Side-chain swaps in a nanobody against a Xanthomonadaceae phage-related protein

The target is a phage-related protein from Xanthomonadaceae, or possibly one domain of it.

Target sequence: MPMTAQKVVAFRLTDAAAKRLMSKIADNSANVIFTEHAVKQMKKRKITRTQVIDCLKKGRIVESPFLDRYGMWKVTVERYSCGETIGCGVAIDNSRIRNIVITAFRASRS

Starting nanobody: QVQLVESGGGLVQAGGSLRLSCAASERTSSIANMGWFRQAPGKEREFVAAINLYIESTDYADSVKGRFTISRDNNKNTISLQMNSLKPEDTAVYYCAALNSLKLDIYEEDFDHWGQGTQVTVSS

The predicted pose of the binder on its target:
């Protein structure tokens, strides 16, 4: 009989680790995936792919990562640039090298 | 194909130290997780230590915590295992392993690449 699989490592995804991870993944834009919902929001709110990628690379975390029931890390980042703040809701695929952009918005505070 | 080569094994007295190294045969940015496993004769292979190269985090088996340190070289293709306060029960063949995935919850079978092993023998 094969052995029962045992988990040998469980790494935690801190704010700092999530920021580094999102930034490194975004260096290859093919690994940044936009959901249909995010694309609709970007059109409505006039947010470009370039702005979102900049947010993933240089943004600050405003909602700490948490693990959802589907095994993806959910995190929210914001980036101030040129007088405006853009925010993104991101799912980081635990098993693949991908940033999945779920939401994109303009932050009204600034 | 990535090939992993371990070095630094040998014979050491109990209480001594050894440093193992593992080099990948080619650079690849797709390797996110590397680790060390060990297997003593007649026993199952067991986890020793792992490092995630993207988030810069490490994890250790309870039996080696405080005595062993996994680290990466400035060259991203090389990791090391510093083994201090060695005990006879640390005697084993030590294997380097690598995983091309960003997985944070990792099982032994997830590792895609394995080295040939290096013998560590700790005498009384």
């Amino acid at each position: 009989m094969p052995m029962t699989a045992q988990k040998v490592v469980a790494f935690r995804l801190t704010d700092a680790a999530a920021k580094r991870l999102m930034s490194k993944i975004a260096d290859n834009s093919a690994n940044v995936i936009f959901t249909e919902h995010a694309v609709k929001q970007m059109k409505k709110r006039k947010i470009t792919r370039t702005q979102v990628i900049d947010c993933l690379k240089k943004g600050r975390i405003v909602e700490s990562p948490f693990l959802d029931r589907y095994g993806m890390w959910k995190v929210t980042v914001e980036r101030y640039s040129c007088g405006e703040t853009i925010g993104c809701g991101v799912a980081i695929d635990n098993s693949r090298i991908r940033n999945i952009v779920i939401t994109a918005f303009r932050a009204s505070r600034s | 194909q990535v090939q992993l080569v371990e070095s630094g094994g040998g014979l050491v007295q109990a209480g001594g130290s050894l440093r193992l190294s593992c080099a990948a045969s080619e650079r690849t940015s797709s390797i996110a997780n590397m680790g060390w496993f060990r297997q003593a004769p007649g026993k199952e292979r067991e986890f020793v230590a792992a490092i995630n190269l993207y988030i810069e985090s490490t994890d250790y088996a309870d039996s080696v915590k405080g005595r062993f340190t996994i680290s990466r070289d400035n060259n991203k293709n090389t990791i090391s295992l510093q083994m201090n306060s060695l005990k006879p029960e640390d005697t084993a063949v030590y294997y380097c392993a690598a995983l091309n995935s960003l997985k944070l919850d990792i099982y032994e079978e997830d590792f895609d690449h394995w080295g040939q092993g290096t013998q560590v023998t700790v005498s009384s």

Residues are numbered sequentially along each chain, not by an antibody scheme. The site on the target includes a loop running from Ala5 to Leu13, a helical face bearing Ala17, Arg20, Leu21 and Lys24, and nearby Trp73, Asn94 and Ile97. The nanobody meets it mainly through its CDR2 and CDR3 loops.

Nothing here is measured in a laboratory: every structure and outcome is a computed prediction. Each round makes one or two swaps in the parent, the best binder so far.

Round 1. Problem: I'm tempted to drop K103D+D105G. Would that mean missing a better predicted binder? Solution: No, drop it; predicted binding declines sharply. In the parent, Lys103 only grazes the target's Asn94, while Asp105 rests against the target's Lys7. The variant has no reliable pose, and this pair alone cannot show which change of charge matters.

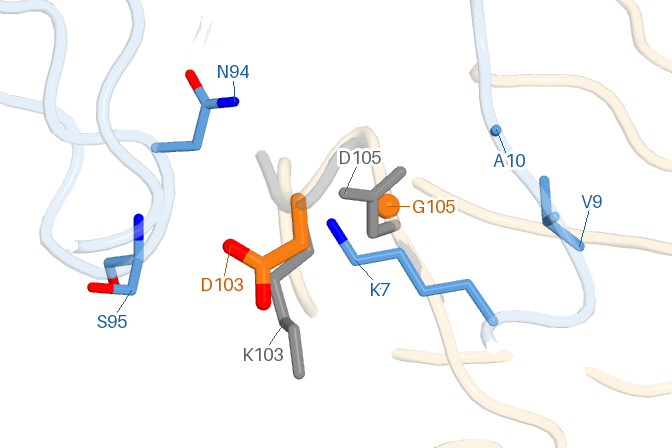
K103D+D105G near the target's Lys7 and Asn94, with old side chains gray, new ones orange and target residues blue. The close-ups each come from a single predicted structure, whose polar contacts are dashed; the description keeps to bonds found in a majority of the models.

Round 2. Problem: Does Y54P+T58L represent an improvement in predicted binding? Solution: Yes, an improvement, and it becomes the parent. The binder's Tyr54 lies against the target's Leu21 and Lys24, whereas proline only skims Arg20 and Lys24. Binder position 58 brushes the target's Phe11 either way. Elsewhere, the binder's Ile55 and Glu56 gain packing on the target's Arg20, and its Phe37 on Val8, while its Leu104 leaves Trp73. Proline may set CDR2 in a shape that suits the helix, but neither swap is tested alone.

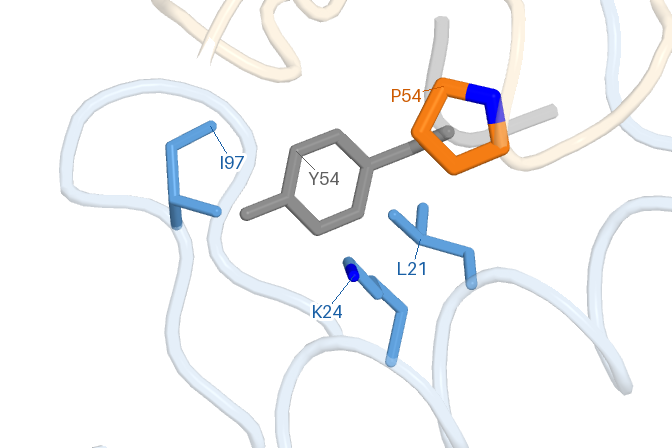
Y54P beside the target's Leu21, Lys24 and Ile97.

Round 3. Problem: Could you tell me whether K103D improves predicted affinity? Solution: No, predicted affinity drops steeply. The parent's Lys103 makes only glancing contact with the target's Phe11, Asn94 and Ile97, yet the aspartate variant cannot be placed with confidence. The contacts do not explain this; charge or CDR3 shape may be involved. This swap could suffice to account for round 1.

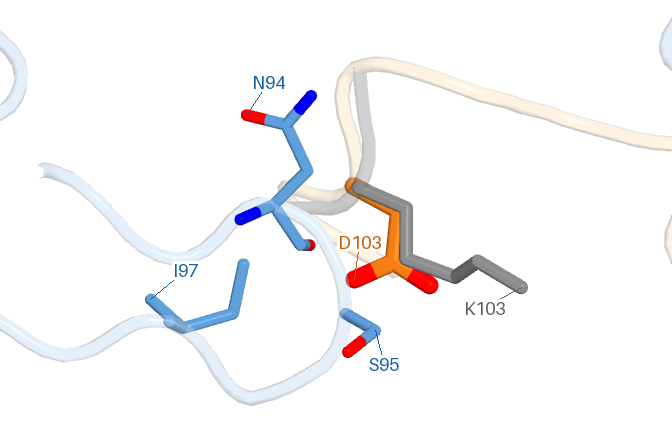
K103D beside the target's Asn94, Ser95 and Ile97.

Round 4. Problem: Would discarding L102F+K103M mean missing a better predicted binder? Solution: No, discard it; modelled binding is far weaker. The parent's Leu102 fits against the target's Leu21, Lys24 and Ile97, with its neighbor Lys103 at the margin. No dependable pose emerges for the variant. The ring may crowd that largely hydrophobic patch, or losing the lysine may be the trouble.

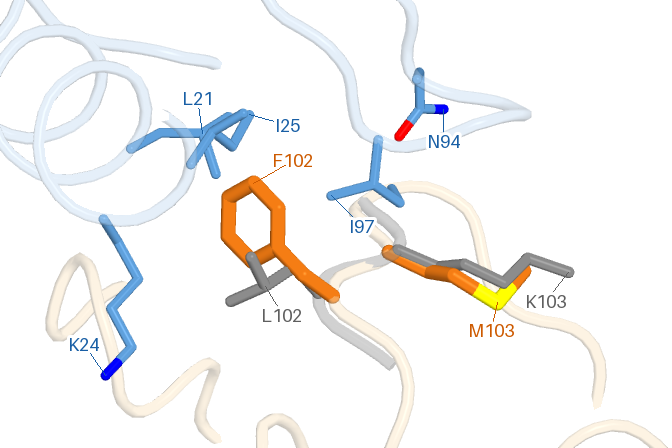
L102F+K103M laid onto the parent's pose, with the target's Leu21, Lys24, Asn94 and Ile97.

Round 5. Problem: Is L104M an improvement in modelled binding? Solution: No, a large regression. The parent's Leu104 forms a backbone-to-backbone hydrogen bond with the target's Phe11 and nestles among Phe11, Leu13, Leu21 and Asn94. Methionine is also hydrophobic, yet leaves the pose uncertain, suggesting that leucine's compact, branched shape matters.

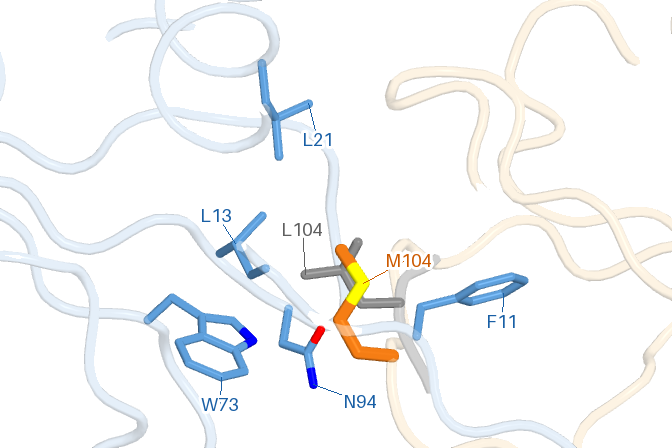
L104M among the target's Phe11, Leu13, Leu21, Trp73 and Asn94.

Round 6. Problem: Can you say whether S57R improves computed affinity? Solution: No, computed affinity falls a long way. The binder's small Ser57 sits against the ring of the target's Phe11, and with arginine no convincing complex forms. There is probably too little room for a long, charged side chain.

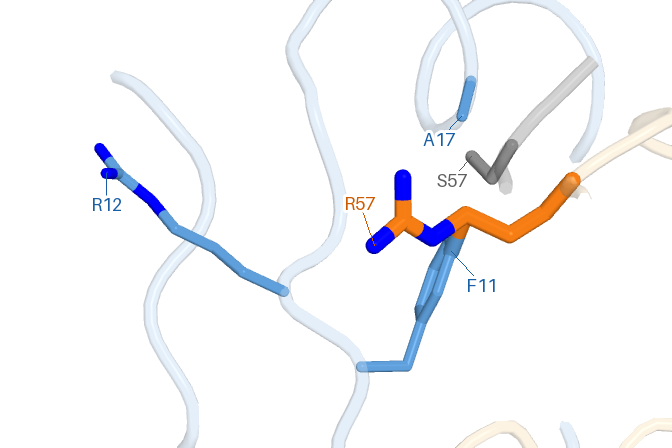
S57R near the target's Phe11, Arg12 and Ala17.

Round 7. Problem: If I leave Y107W off the panel, do I miss a better predicted binder? Solution: No, it is predicted to bind about the same, and the parent stays. The binder's Tyr107 lies along the target's Ala5, Gln6 and Lys7, and tryptophan keeps the last two contacts. Either flat ring seems able to cover this stretch of loop.

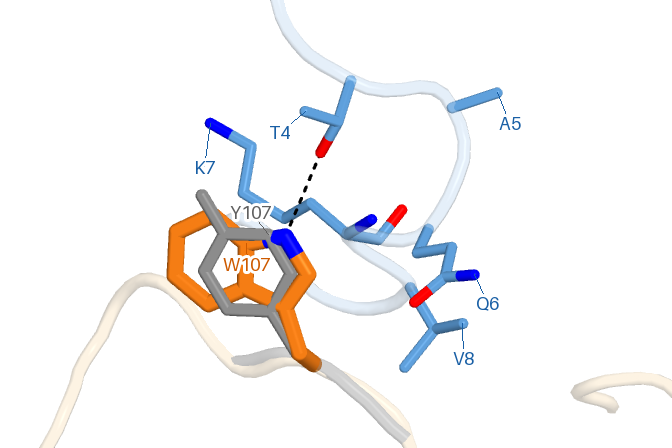
Y107W along the target's Ala5, Gln6 and Lys7.

Round 8. Problem: Does I51Y+L102W represent a gain in predicted binding? Solution: No, a severe regression. Binder position 51 hardly meets the target's Phe11 before or after. The new Trp102 keeps the target's Leu21 and Ile97, trades Lys24 for Ile92 and Asn94, and hydrogen-bonds to the backbone of Asp93 and Asn94. The binder's Glu56 gains a salt bridge to the target's Lys24, and CDR3 adds packing on Trp73 and Phe11. However, the binder's Ile55 and Glu56 stop packing on the target's Arg20, and Ile55 also leaves Leu21. That hold on the helix may outweigh the new contacts, though neither swap can be singled out.

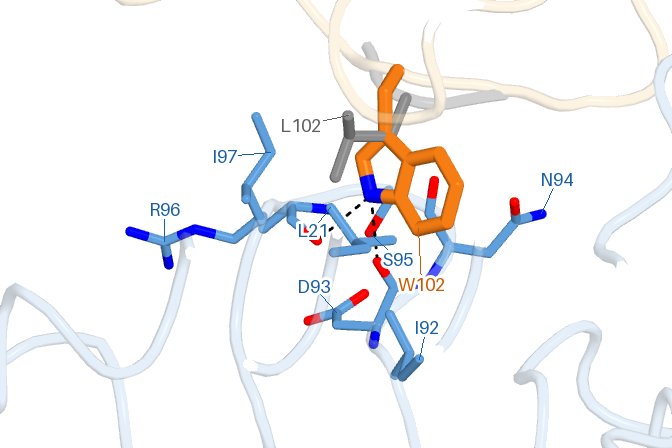
L102W with the parent laid onto the variant's pose, near the target's Leu21, Ile92, Asp93, Asn94 and Ile97.

Round 9. Problem: Would you tell me whether E109I improves predicted affinity? Solution: No, predicted affinity is steady, and the swap is not kept. The binder's Glu109 just reaches the target's Ala5, and isoleucine makes no lasting contact. The position appears too peripheral for its charge to matter much.

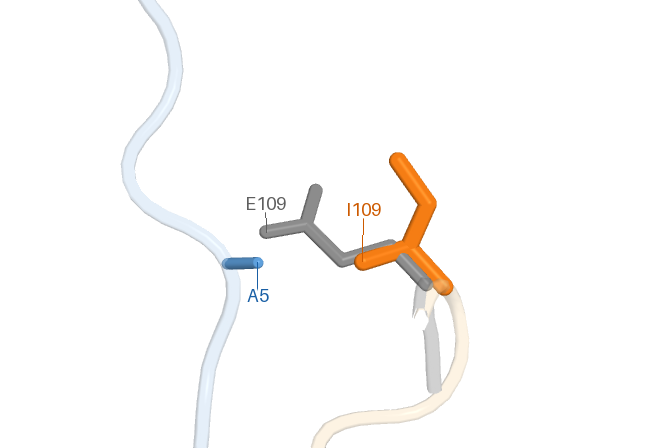
E109I with the target's Ala5.

Round 10. Problem: Suppose I drop L104F. Do I lose a better predicted binder? Solution: No, drop it; computed binding declines heavily. The binder's leucine fits among the target's Phe11, Leu13, Leu21 and Asn94, whereas phenylalanine yields no trustworthy pose. A rigid ring may be too bulky, and as with methionine, hydrophobicity alone seems insufficient.

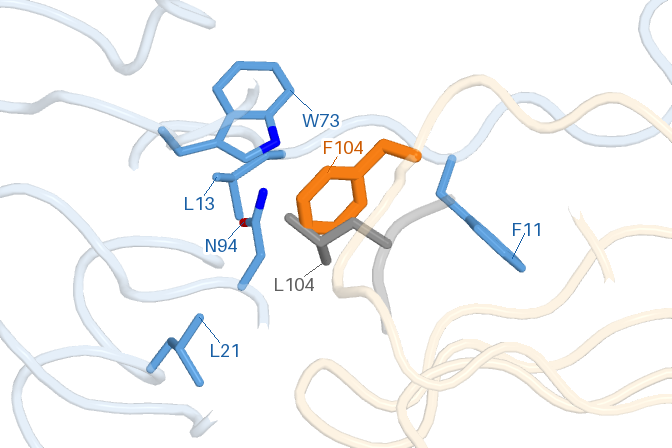
L104F among the target's Phe11, Leu13, Leu21, Trp73 and Asn94.

Round 11. Problem: Does N52Y improve on the parent's modelled binding? Solution: No, it is a major step back. The binder's Asn52 packs against the target's Phe11. Tyrosine could in principle stack on that ring, but the variant finds no settled placement, so the space probably suits something shorter.

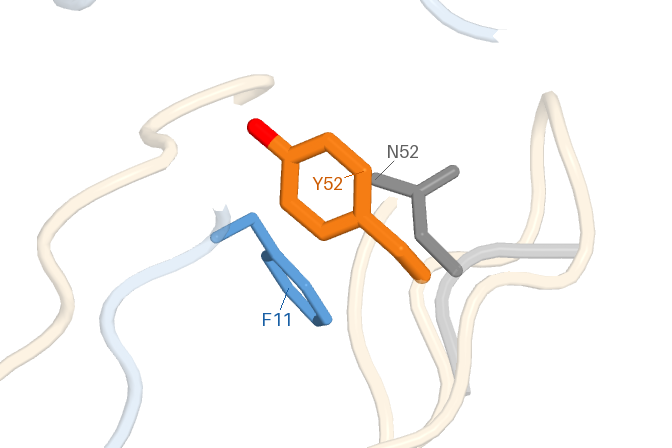
N52Y beside the target's Phe11.

Round 12. Problem: I'd like to know whether I55W raises expected affinity. Does it? Solution: No, expected affinity drops sharply. The parent's Ile55 lies on the target's Ala17, Arg20 and Leu21, and its backbone hydrogen-bonds to Arg20. With tryptophan the pose is unreliable, perhaps because the large ring holds CDR2 away from the helix.

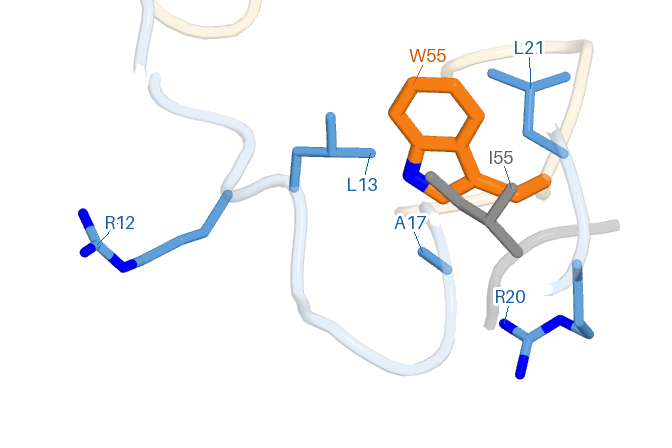
I55W near the target's Ala17, Arg20 and Leu21.

Round 13. Problem: Would setting E56W+Y107N aside cost me a better predicted binder? Solution: No, set it aside; predicted binding is much poorer. The parent's Glu56 forms a salt bridge with the target's Arg20, and its Tyr107 covers the target's Ala5 to Lys7. The variant gives up both that charge and that ring, and has no clear pose. Either loss could be responsible.

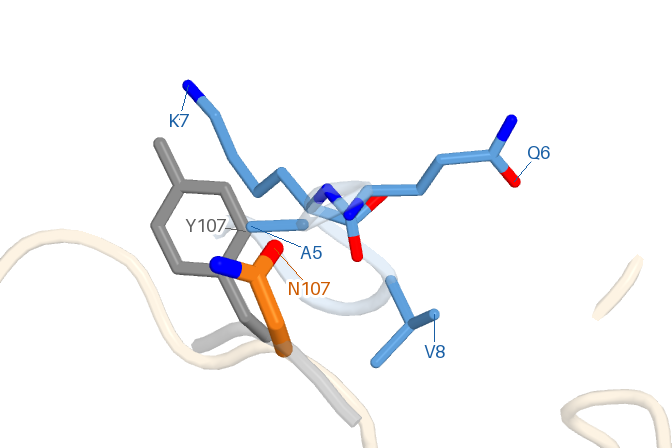
Y107N laid onto the parent's pose, with the target's Ala5 to Val8.

Round 14. Problem: Is N33D+I55W an advance in computed binding? Solution: No, a large regression. The binder's Asn33, in CDR1, scarcely touches the target's Phe11, while its Ile55 rests on the helix. The variant cannot be positioned reliably. I55W alone does similar damage, so the effect of N33D stays unknown.

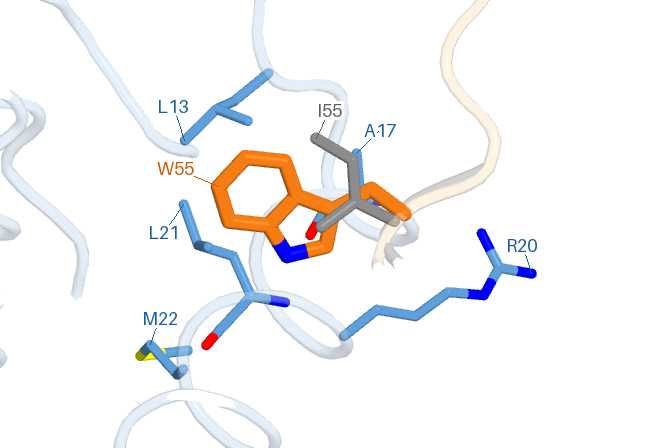
I55W laid onto the parent's pose, with the target's Ala17, Arg20 and Leu21.

Round 15. Problem: Could you tell me whether P54W+S57E improves modelled affinity? Solution: No, modelled affinity falls steeply. The parent's Pro54 lightly touches the target's Arg20 and Lys24, and its Ser57 abuts Phe11; the variant gives no credible complex. Glutamate may be too long and charged there, as arginine seems to be, but replacing proline could also disturb CDR2.

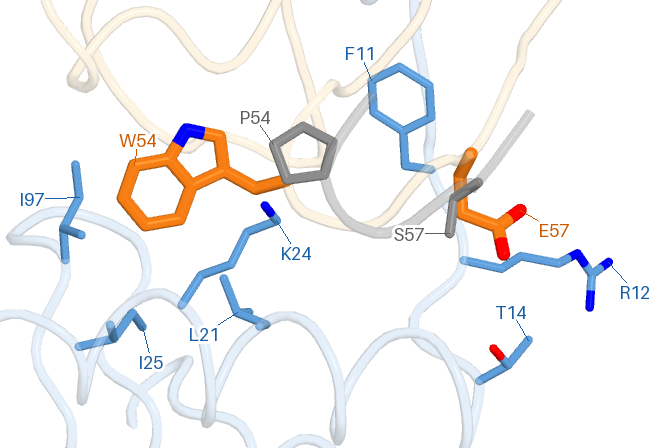
P54W+S57E with the target's Phe11, Arg12, Leu21 and Lys24.

Round 16. Problem: I'm tempted to drop I106G. Would I miss a better predicted binder? Solution: No, drop it; predicted binding declines greatly. The binder's Ile106 pairs its backbone with the target's Val8 and Val9 and packs against Val9. Glycine leaves the pose unresolved. It can make the same hydrogen bonds in principle, so lost packing and added flexibility are the likely costs.

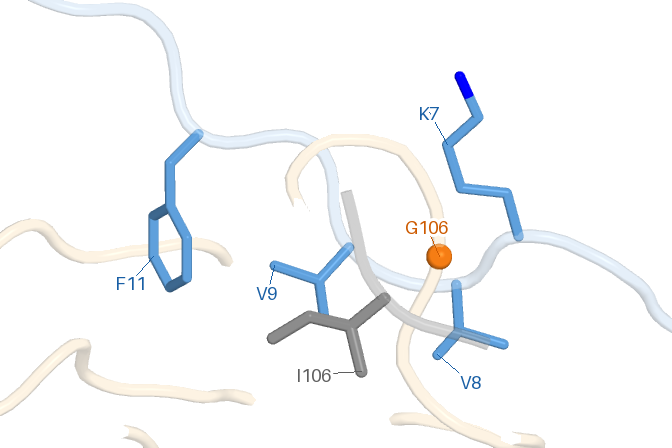
I106G laid onto the parent's pose, with the target's Val8, Val9 and Phe11.

Round 17. Problem: Does L104S represent an improvement in predicted binding? Solution: No, a steep regression. Serine is presumably too small and polar to replace the binder's leucine among the target's Phe11, Leu13 and Leu21, and no firm pose results. Together with methionine and phenylalanine, it points to a pocket that selects closely for shape.

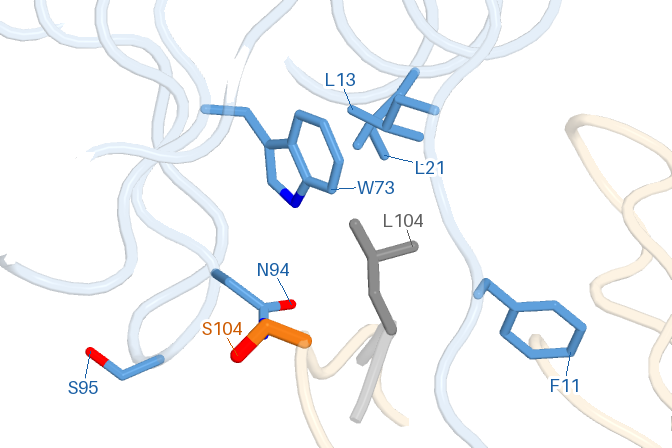
L104S laid onto the parent's pose, with the target's Phe11, Leu13, Leu21 and Asn94.

Round 18. Problem: Can you say whether D59Y improves predicted affinity? Solution: Yes, predicted affinity improves, and the swap is kept. The binder's Asp59 touches the target's Val9 and Phe11 and hydrogen-bonds to the backbone of Ala10. Tyrosine gives up that bond but packs against all three. An aromatic ring probably suits this nonpolar stretch better than a carboxylate, which is costly to remove from water.

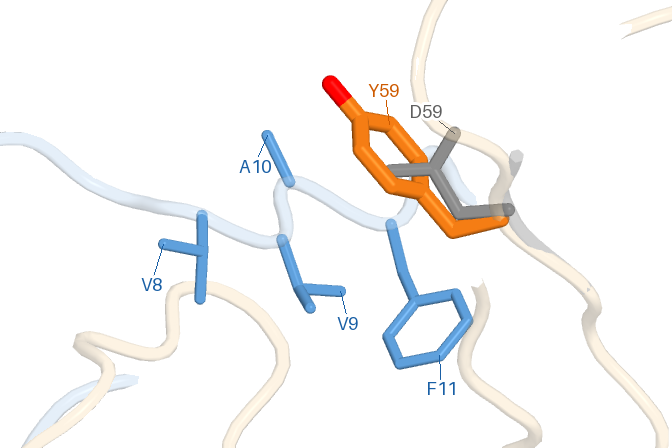
D59Y beside the target's Val9, Ala10 and Phe11.

The best design carries Y54P+T58L+D59Y. It is predicted to bind far better than the starting nanobody, with a confidently modelled interface.

Final sequence: QVQLVESGGGLVQAGGSLRLSCAASERTSSIANMGWFRQAPGKEREFVAAINLPIESLYYADSVKGRFTISRDNNKNTISLQMNSLKPEDTAVYYCAALNSLKLDIYEEDFDHWGQGTQVTVSS

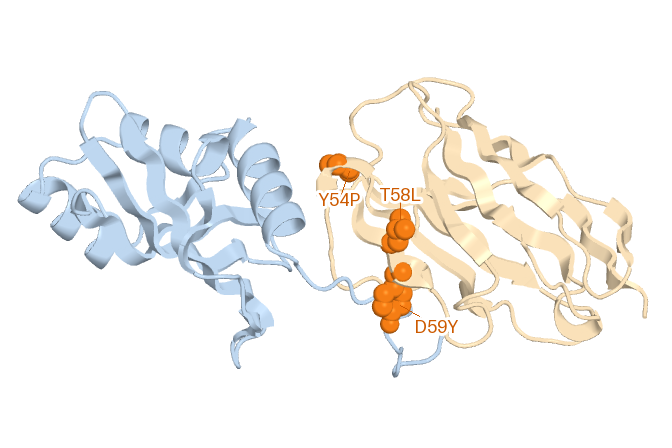
The final complex, with the target pale blue, the binder pale orange and the Y54P+T58L+D59Y side chains as orange spheres.

The predictions favor a binder whose CDR3 pairs backbone to backbone with the target's Val8, Val9 and Phe11. On the binder, that means leucine at 104, where flexible, aromatic and small polar replacements all fare badly, and isoleucine over glycine at 106. Lys103 is preferred to aspartate despite its slight contacts. Position 107 accepts tyrosine or tryptophan, and 109 glutamate or isoleucine. Leu102 and Asp105, the latter salt-bridged to the target's Lys7 in the final model, are sensible to retain, although neither is changed alone.

In CDR2, the predictions favor small residues at 52 and 57 beside the target's Phe11, and tyrosine at 59 across the target's Val9 to Phe11. The binder holds the helix through Ile55 and through Glu56, which pairs with the target's Arg20; Pro54 and Leu58 are supported only as a pair. They disfavor bulky side chains at binder positions 52, 55 and 57, and suggest avoiding new contacts that come at the expense of that hold on the helix.